Q: The target is a TIR domain-containing protein from Enterobacteriaceae, with this sequence: MSKESGLMEVFISRPNWLPEELKDALGKFDDTLPDLMMYGNTIGISQPCLQTPFDDIVELMTRCECVIIFALPQIYITAGSIKENKVNNVVLPTEWNQIETAIALSLKKPTLVLLHKDVQARGLLERGAANVFIHTVDTSKNDWIDSVKPILEHLKEKAYRAKK

The starting design is a 67-residue minibinder: SYTAQFEALTRGFKAAKSAAEMRAYYNRIEALFLQIEAEGDPANDRLLRFMEVQLDVYGRRVRKAEQ

Folding the sequences together gives this model.
Amino acid sequence: MSKESGLMEVFISRPNWLPEELKDALGKFDDTLPDLMMYGNTIGISQPCLQTPFDDIVELMTRCECVIIFALPQIYITAGSIKENKVNNVVLPTEWNQIETAIALSLKKPTLVLLHKDVQARGLLERGAANVFIHTVDTSKNDWIDSVKPILEHLKEKAYRAKK
Amino acid sequence: SYTAQFEALTRGFKAAKSAAEMRAYYNRIEALFLQIEAEGDPANDRLLRFMEVQLDVYGRRVRKAEQ
Repeated sequence: MSKESGLMEVFISRPNWLPEELKDALGKFDDTLPDLMMYGNTIGISQPCLQTPFDDIVELMTRCECVIIFALPQIYITAGSIKENKVNNVVLPTEWNQIETAIALSLKKPTLVLLHKDVQARGLLERGAANVFIHTVDTSKNDWIDSVKPILEHLKEKAYRAKK
Repeated sequence: SYTAQFEALTRGFKAAKSAAEMRAYYNRIEALFLQIEAEGDPANDRLLRFMEVQLDVYGRRVRKAEQ
């Protein structure tokens, strides 16, 4: 197997809206990708939800060698129930994270979930639920990217092995 | 190969210890980009897209380091 690092196209799942601090954190992430010879591709999602967004995701993801899912705070439950359990102040990611993870796994793409420390992981984002790498991040730390870089290198290696 | 040259220049930029060294590696990445672009071979279009992103990010880092 070749040990040479090559160029890598990455499908990046991220929300179309973020609070300013998360925009800054993701900007730092984006600026790290060139150091790893990785090229990120993200779907714009400001358009109405039709069959087209799903097909666009499949087409773009098919061209990419691996997938990164940002499971970030998007849904805030002050009080409610999840099944039979009462919950307070629960934070969930967008439902599109589940859809994109399922598509990635169906396309057999190596997948990394970057799980925000405040987000409750459910479904495919739960550890052990699927064949994905899951790494919890604290984006409030200035050096949070340092913990992510080795994980990205492992994702790259898995993606190169998968292309054989 | 062009990808190998690009990767080596990227390692050099990352290892640079001064703004002048960073600028030198940035200039070499830019020169390689222009060489590949001038050939016009569609097989290199993917590489050129990567290099454009790299030049944008590294250009910003160099300019900041030169302040």

How does it sit on the target?

A: Every structure and binding outcome here is a computer prediction, not a measurement. Binder helix 3 supplies most of the interface. Its R46, L47 and F50 gather around the target's loop residue L7, with F50 also reaching M37 and Y39. Further along, binder Q54, V57, Y58, R60 and R61 face a target helix bearing D31, P34 and D35. Binder helix 1 adds contacts with target S5, L7, D35 and M37.

Q: What does Q54->I do in helix 3? The glutamine rests on target P34 and hydrogen-bonds to its backbone.

A: It is expected to hurt badly, and no reliable pose emerges. An isoleucine side chain cannot make that hydrogen bond, though its shape could also be at fault.

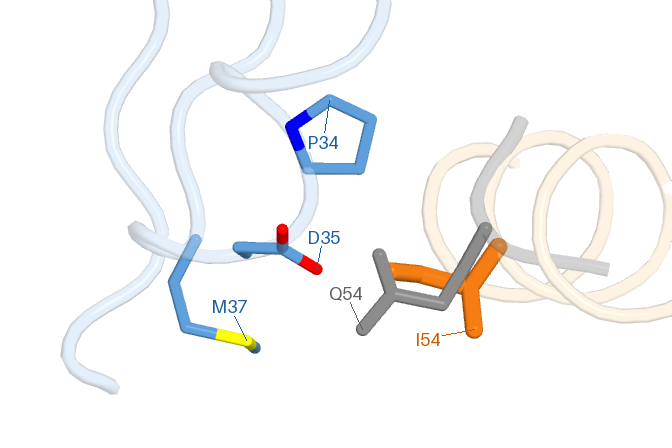
Q54->I is shown near target P34, D35 and M37, with the old side chain gray, the new one orange and target residues blue. The close-ups each come from a single predicted structure, whose polar contacts are dashed; the text counts only contacts that most of the models share.

Q: Binder R60 forms a salt bridge with target D31. What about R60->F?

A: A large loss of binding is expected. The variant cannot be placed with confidence, so it is unclear whether the missing arginine or the added ring is responsible.

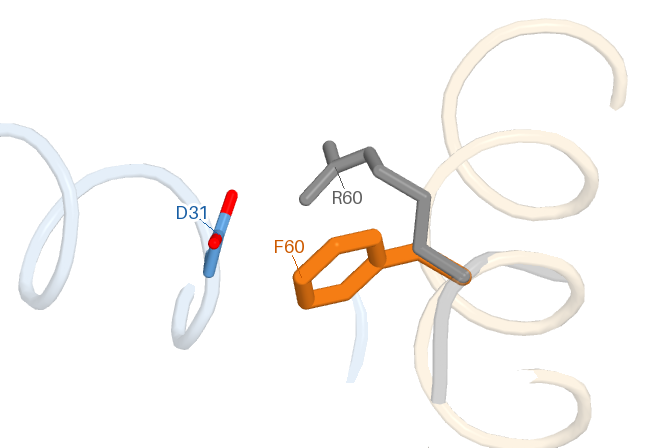
R60->F is laid onto the earlier design's pose beside target D31.

Q: And R61->S? That arginine pairs with target D35 and hydrogen-bonds to the D31 backbone.

A: This too is expected to hurt severely. There is no dependable pose, but serine is short and uncharged, and presumably makes neither interaction.

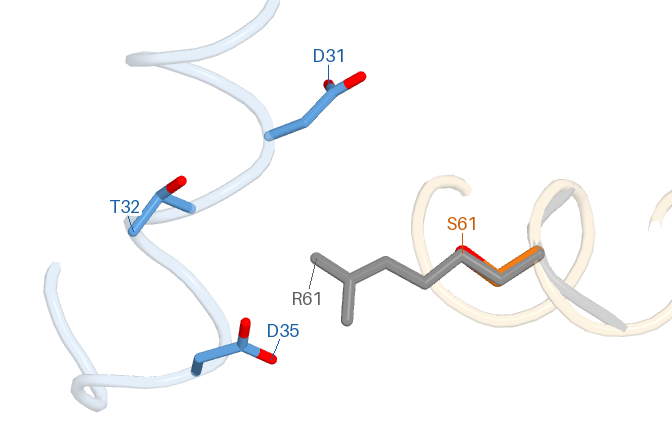
R61->S is overlaid on the earlier pose with target D31, T32 and D35.

Q: Binder R49, also in helix 3, has no stable target contact. How does R49->V fare?

A: It is expected to hurt. Valine does touch target Y39, so the contacts do not explain the loss. The starting design remains the parent sequence, on which the next edit is made.

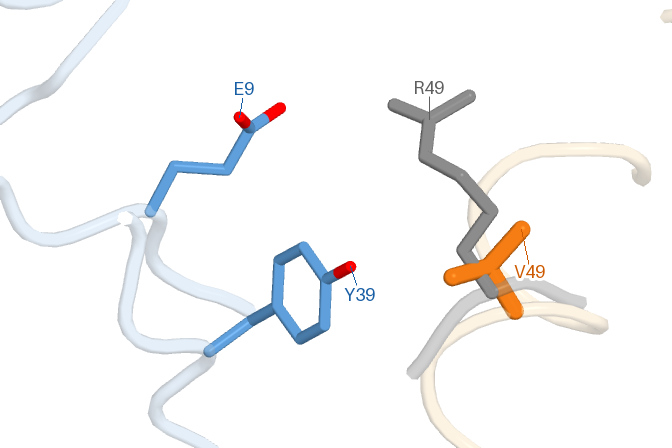
R49->V appears with target E9 and Y39.

Q: What about R46->L? The arginine lies against target L7, hydrogen-bonds to its backbone and forms salt bridges with E9 and E65.

A: The edit is expected to help, and it enters the parent sequence. Leucine lies against target L7 and E9. Binder R49 now meets Y39 and F50 shifts from E9 to P34, while binder T3 and F6 leave L7. A compact nonpolar side chain may suit L7 better, and salt bridges exposed to water often contribute little.

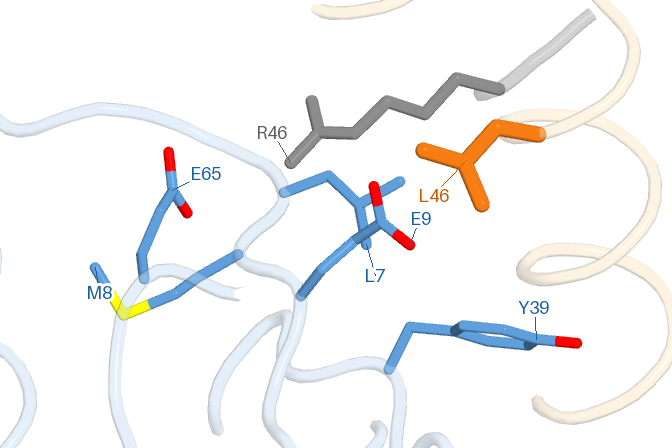
R46->L is shown among target L7, M8, E9, Y39 and E65.

Q: With L46 in place, what does R61->H do? The arginine still holds target D35 and the D31 backbone.

A: It is expected to hurt greatly, leaving no trustworthy pose. Like serine, histidine probably lacks the reach and steady positive charge that this acidic patch favors.

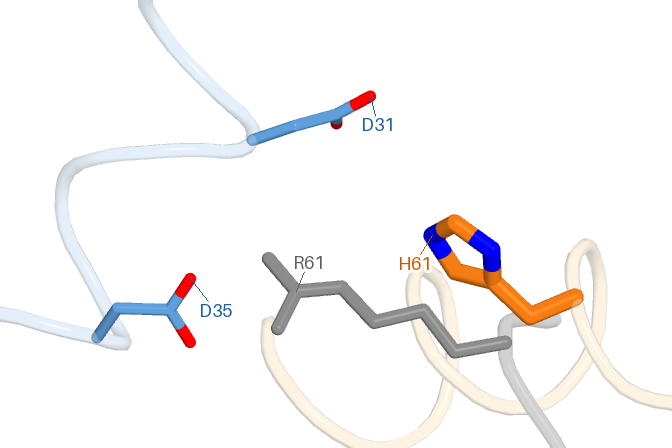
R61->H is drawn with target D31 and D35.

Q: R60->K keeps the charge of the arginine that pairs with target D31. What happens?

A: The prediction is a steep drop in binding. Lysine makes no lasting target contact. Arginine's broad, forked tip may pair more readily with aspartate in this parent sequence, though that does not establish the bridge as essential.

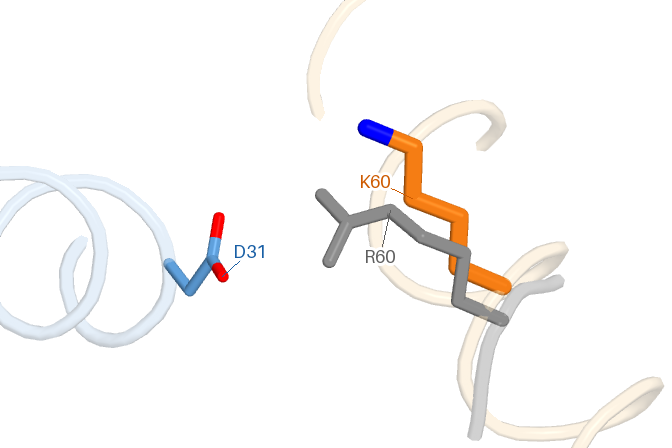
R60->K appears beside target D31.

Q: Binder Q54 now touches target P34 without the hydrogen bond. How does Q54->I do here?

A: Again it is expected to hurt badly. Isoleucine keeps the P34 contact, but binder V53 replaces V57 against that proline, and binder E7 loses a hydrogen bond to the target G6 backbone. Isoleucine's bulk may nudge the binder out of position.

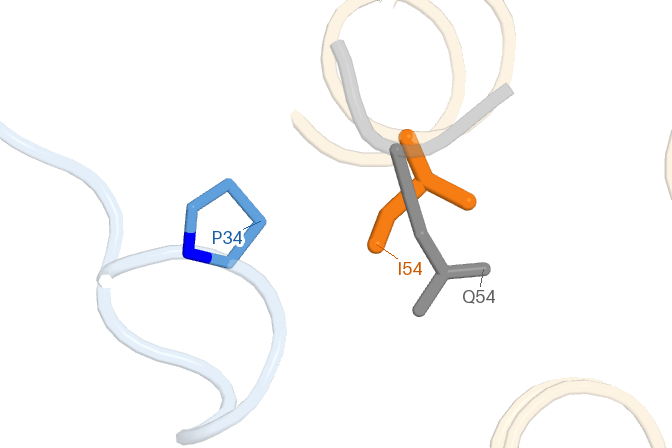
Q54->I is shown against target P34.

Q: And R49->I, now that the arginine leans on target Y39?

A: Expect it to hurt considerably. Isoleucine still meets Y39, while binder F50 loses target P34 and F6 regains L7. That partly reverses the shifts seen with R46->L, which might contribute.

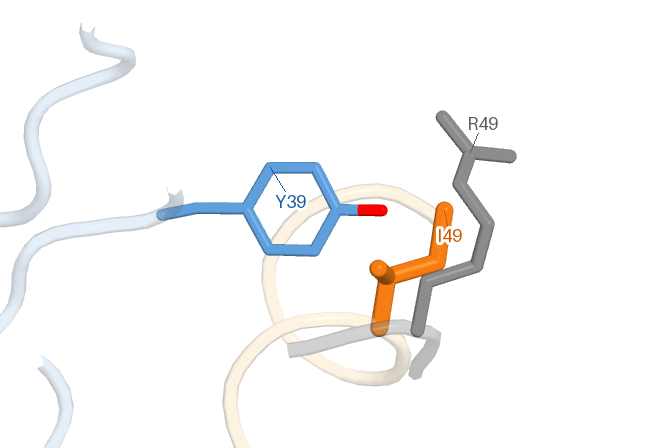
R49->I is drawn beside target Y39.

Q: Binder F50 spans target L7, P34, M37, M38 and Y39. What comes of F50->H?

A: It is expected to hurt. Histidine keeps L7 and Y39 and hydrogen-bonds to target E9, but loses P34, M37 and M38. Binder T3 and F6 return to L7. The smaller, polar ring probably covers this largely nonpolar patch less well.

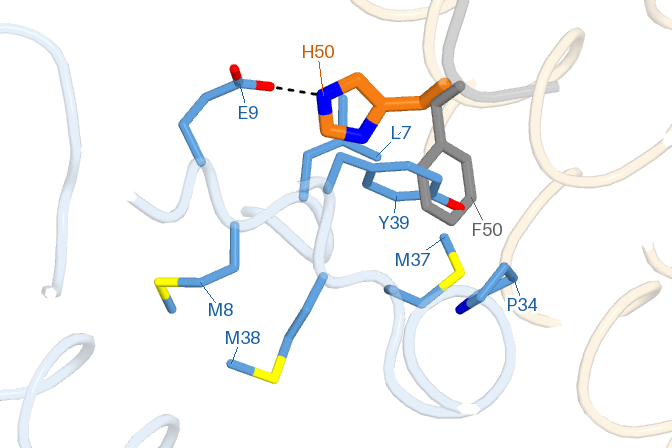
F50->H is shown with target L7, M8, E9, P34, M37, M38 and Y39.

Q: In binder helix 1, K14 touches target D35 and hydrogen-bonds to its backbone. What about K14->L?

A: This is expected to help, and L14 joins L46 in the parent sequence. Leucine stays against D35 without the hydrogen bond, and binder Y58 gains contact with target P34. Leucine favors helices and is cheaper to shield from water than lysine, which may let this end settle more snugly.

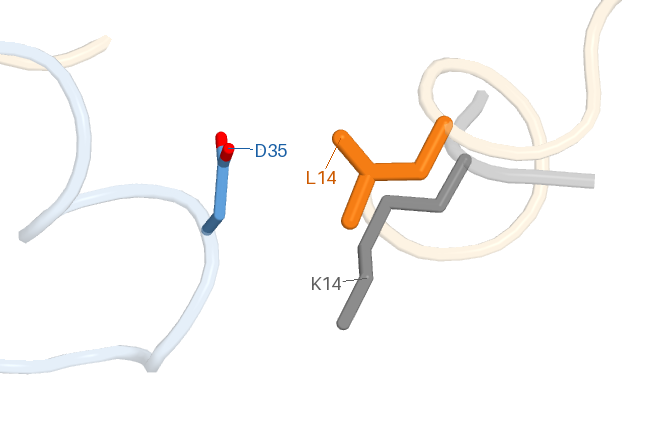
K14->L appears next to target D35.

Q: Binder F6, in the same helix, rests on target M37. How does F6->V fare?

A: The edit is expected to help and is carried forward too. Valine keeps the M37 contact and nothing changes elsewhere, so the contacts offer no explanation. Perhaps the smaller side chain fits with less crowding.

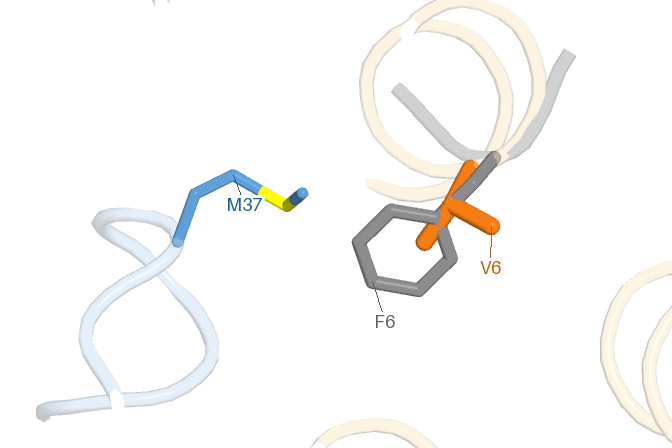
F6->V is shown beside target M37.

Q: The parent sequence now has V6, L14 and L46. What if R60->E reverses the charge in the salt bridge to target D31?

A: Predicted binding is about the same, so the edit is not kept. Glutamate has no steady target contact, making the bridge look dispensable here. The improved interface may tolerate its loss, but phenylalanine and lysine come from earlier parent sequences, so side chain and context cannot be separated.

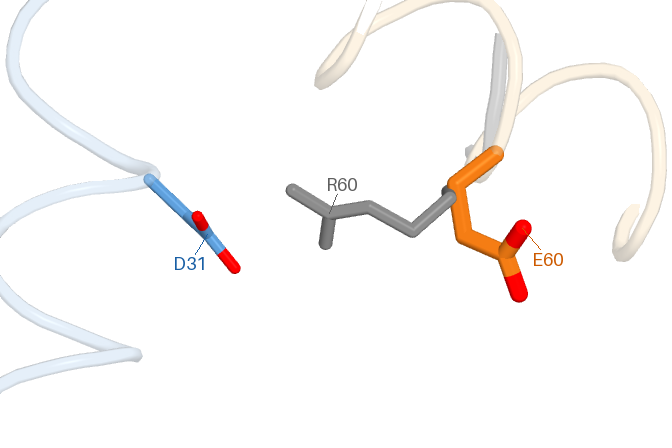
R60->E is drawn with target D31.

Q: What about T10->A in helix 1, where threonine now touches target D35?

A: Little change is expected, and T10 stays. Alanine loses steady contact with the target, and binder Y58 comes off P34, suggesting that neither contact matters much by this stage.

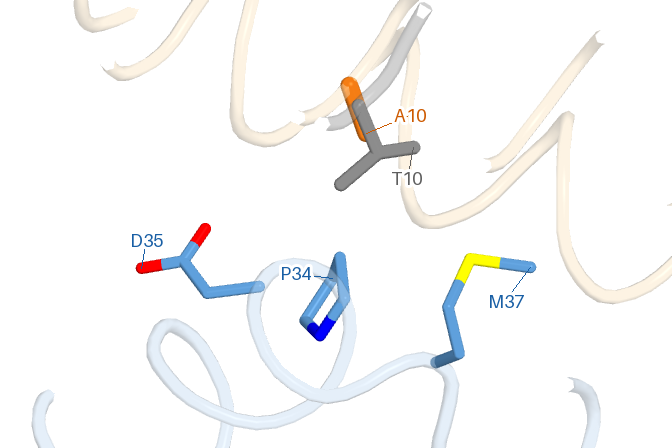
T10->A appears near target P34, D35 and M37.

Q: Binder L47 in helix 3 sits against target L7. What does L47->V do?

A: It is expected neither to help nor to hurt. The shorter valine only grazes L7, while binder T3 picks up contact there and may compensate. The parent sequence keeps leucine.

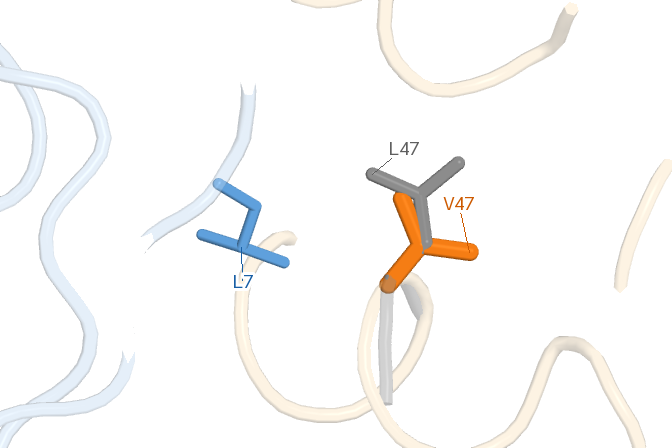
L47->V is shown next to target L7.

Q: How does R49->V do in this parent sequence, with the arginine on target Y39?

A: This time the prediction is essentially unchanged, and the edit is set aside. Valine maintains the Y39 contact. Since the same edit is expected to hurt the starting design, its effect apparently depends on the rest of the binder.

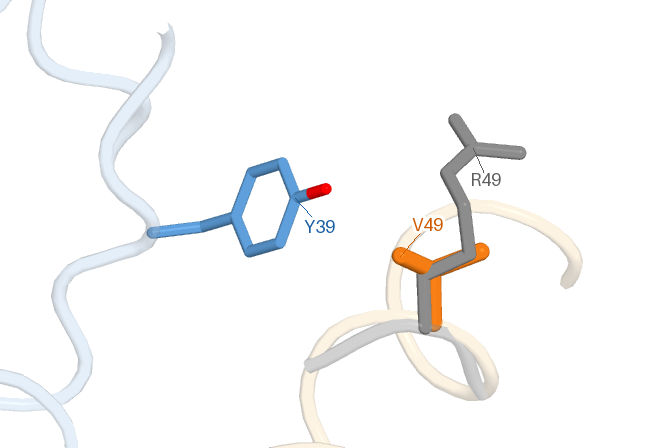
R49->V is drawn against target Y39.

Q: And R49->L, replacing that same arginine beside target Y39?

A: No real difference is expected, so R49 remains. Leucine also reaches Y39. Valine, isoleucine and leucine all touch it without a predicted gain, possibly because arginine already provides adequate contact.

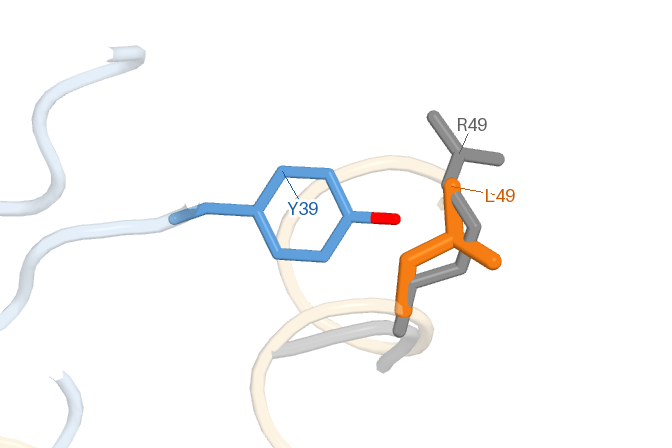
R49->L appears alongside target Y39.

Q: What about Q54->V, where the glutamine still rests on target P34?

A: Binding is expected to stay level, and Q54 is retained. Valine just brushes P34. Binder V53 gains target Y39, while V6 loses M37 and Y58 loses P34. Glutamine therefore seems replaceable here, either because valine is smaller than isoleucine or because this parent sequence is more forgiving.

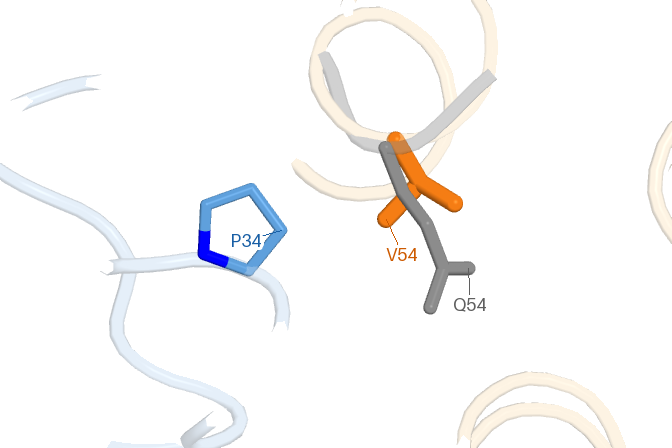
Q54->V is shown with target P34.

Q: Which design comes out best overall?

A: The one combining R46->L, K14->L and F6->V: SYTAQVEALTRGFLAAKSAAEMRAYYNRIEALFLQIEAEGDPANDLLLRFMEVQLDVYGRRVRKAEQ

It is predicted to bind far better than the starting design, with a confidently modelled interface.

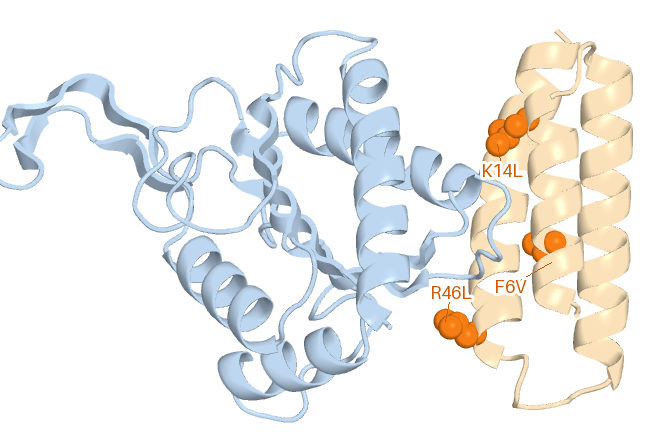
The whole final complex shows the target in pale blue and the binder in pale orange, with the changed side chains V6, L14 and L46 as orange spheres.

Q: So what does this target want from a binder?

A: The predictions favor two anchors on binder helix 3. One is a large nonpolar ring at F50, spread over target L7, P34, M37, M38 and Y39. The other is the long, positive R61, holding target D35 and the D31 backbone. Binder V57 and Y58 also contact that target helix, though no variant tests them. Around the anchors, modest nonpolar side chains are favored: L46 against target L7, E9 and Y39, L14 against D35, and V6 against M37.

They argue against histidine at binder position 50, serine or histidine at 61, and isoleucine at 49 or 54. Arginine is the safest choice at 60, where phenylalanine and lysine are costly in earlier parent sequences, although the best design tolerates glutamate. That design also accepts A10, V47, V49, L49 or V54 individually, with no predicted benefit. Such tolerance may not transfer to another parent sequence.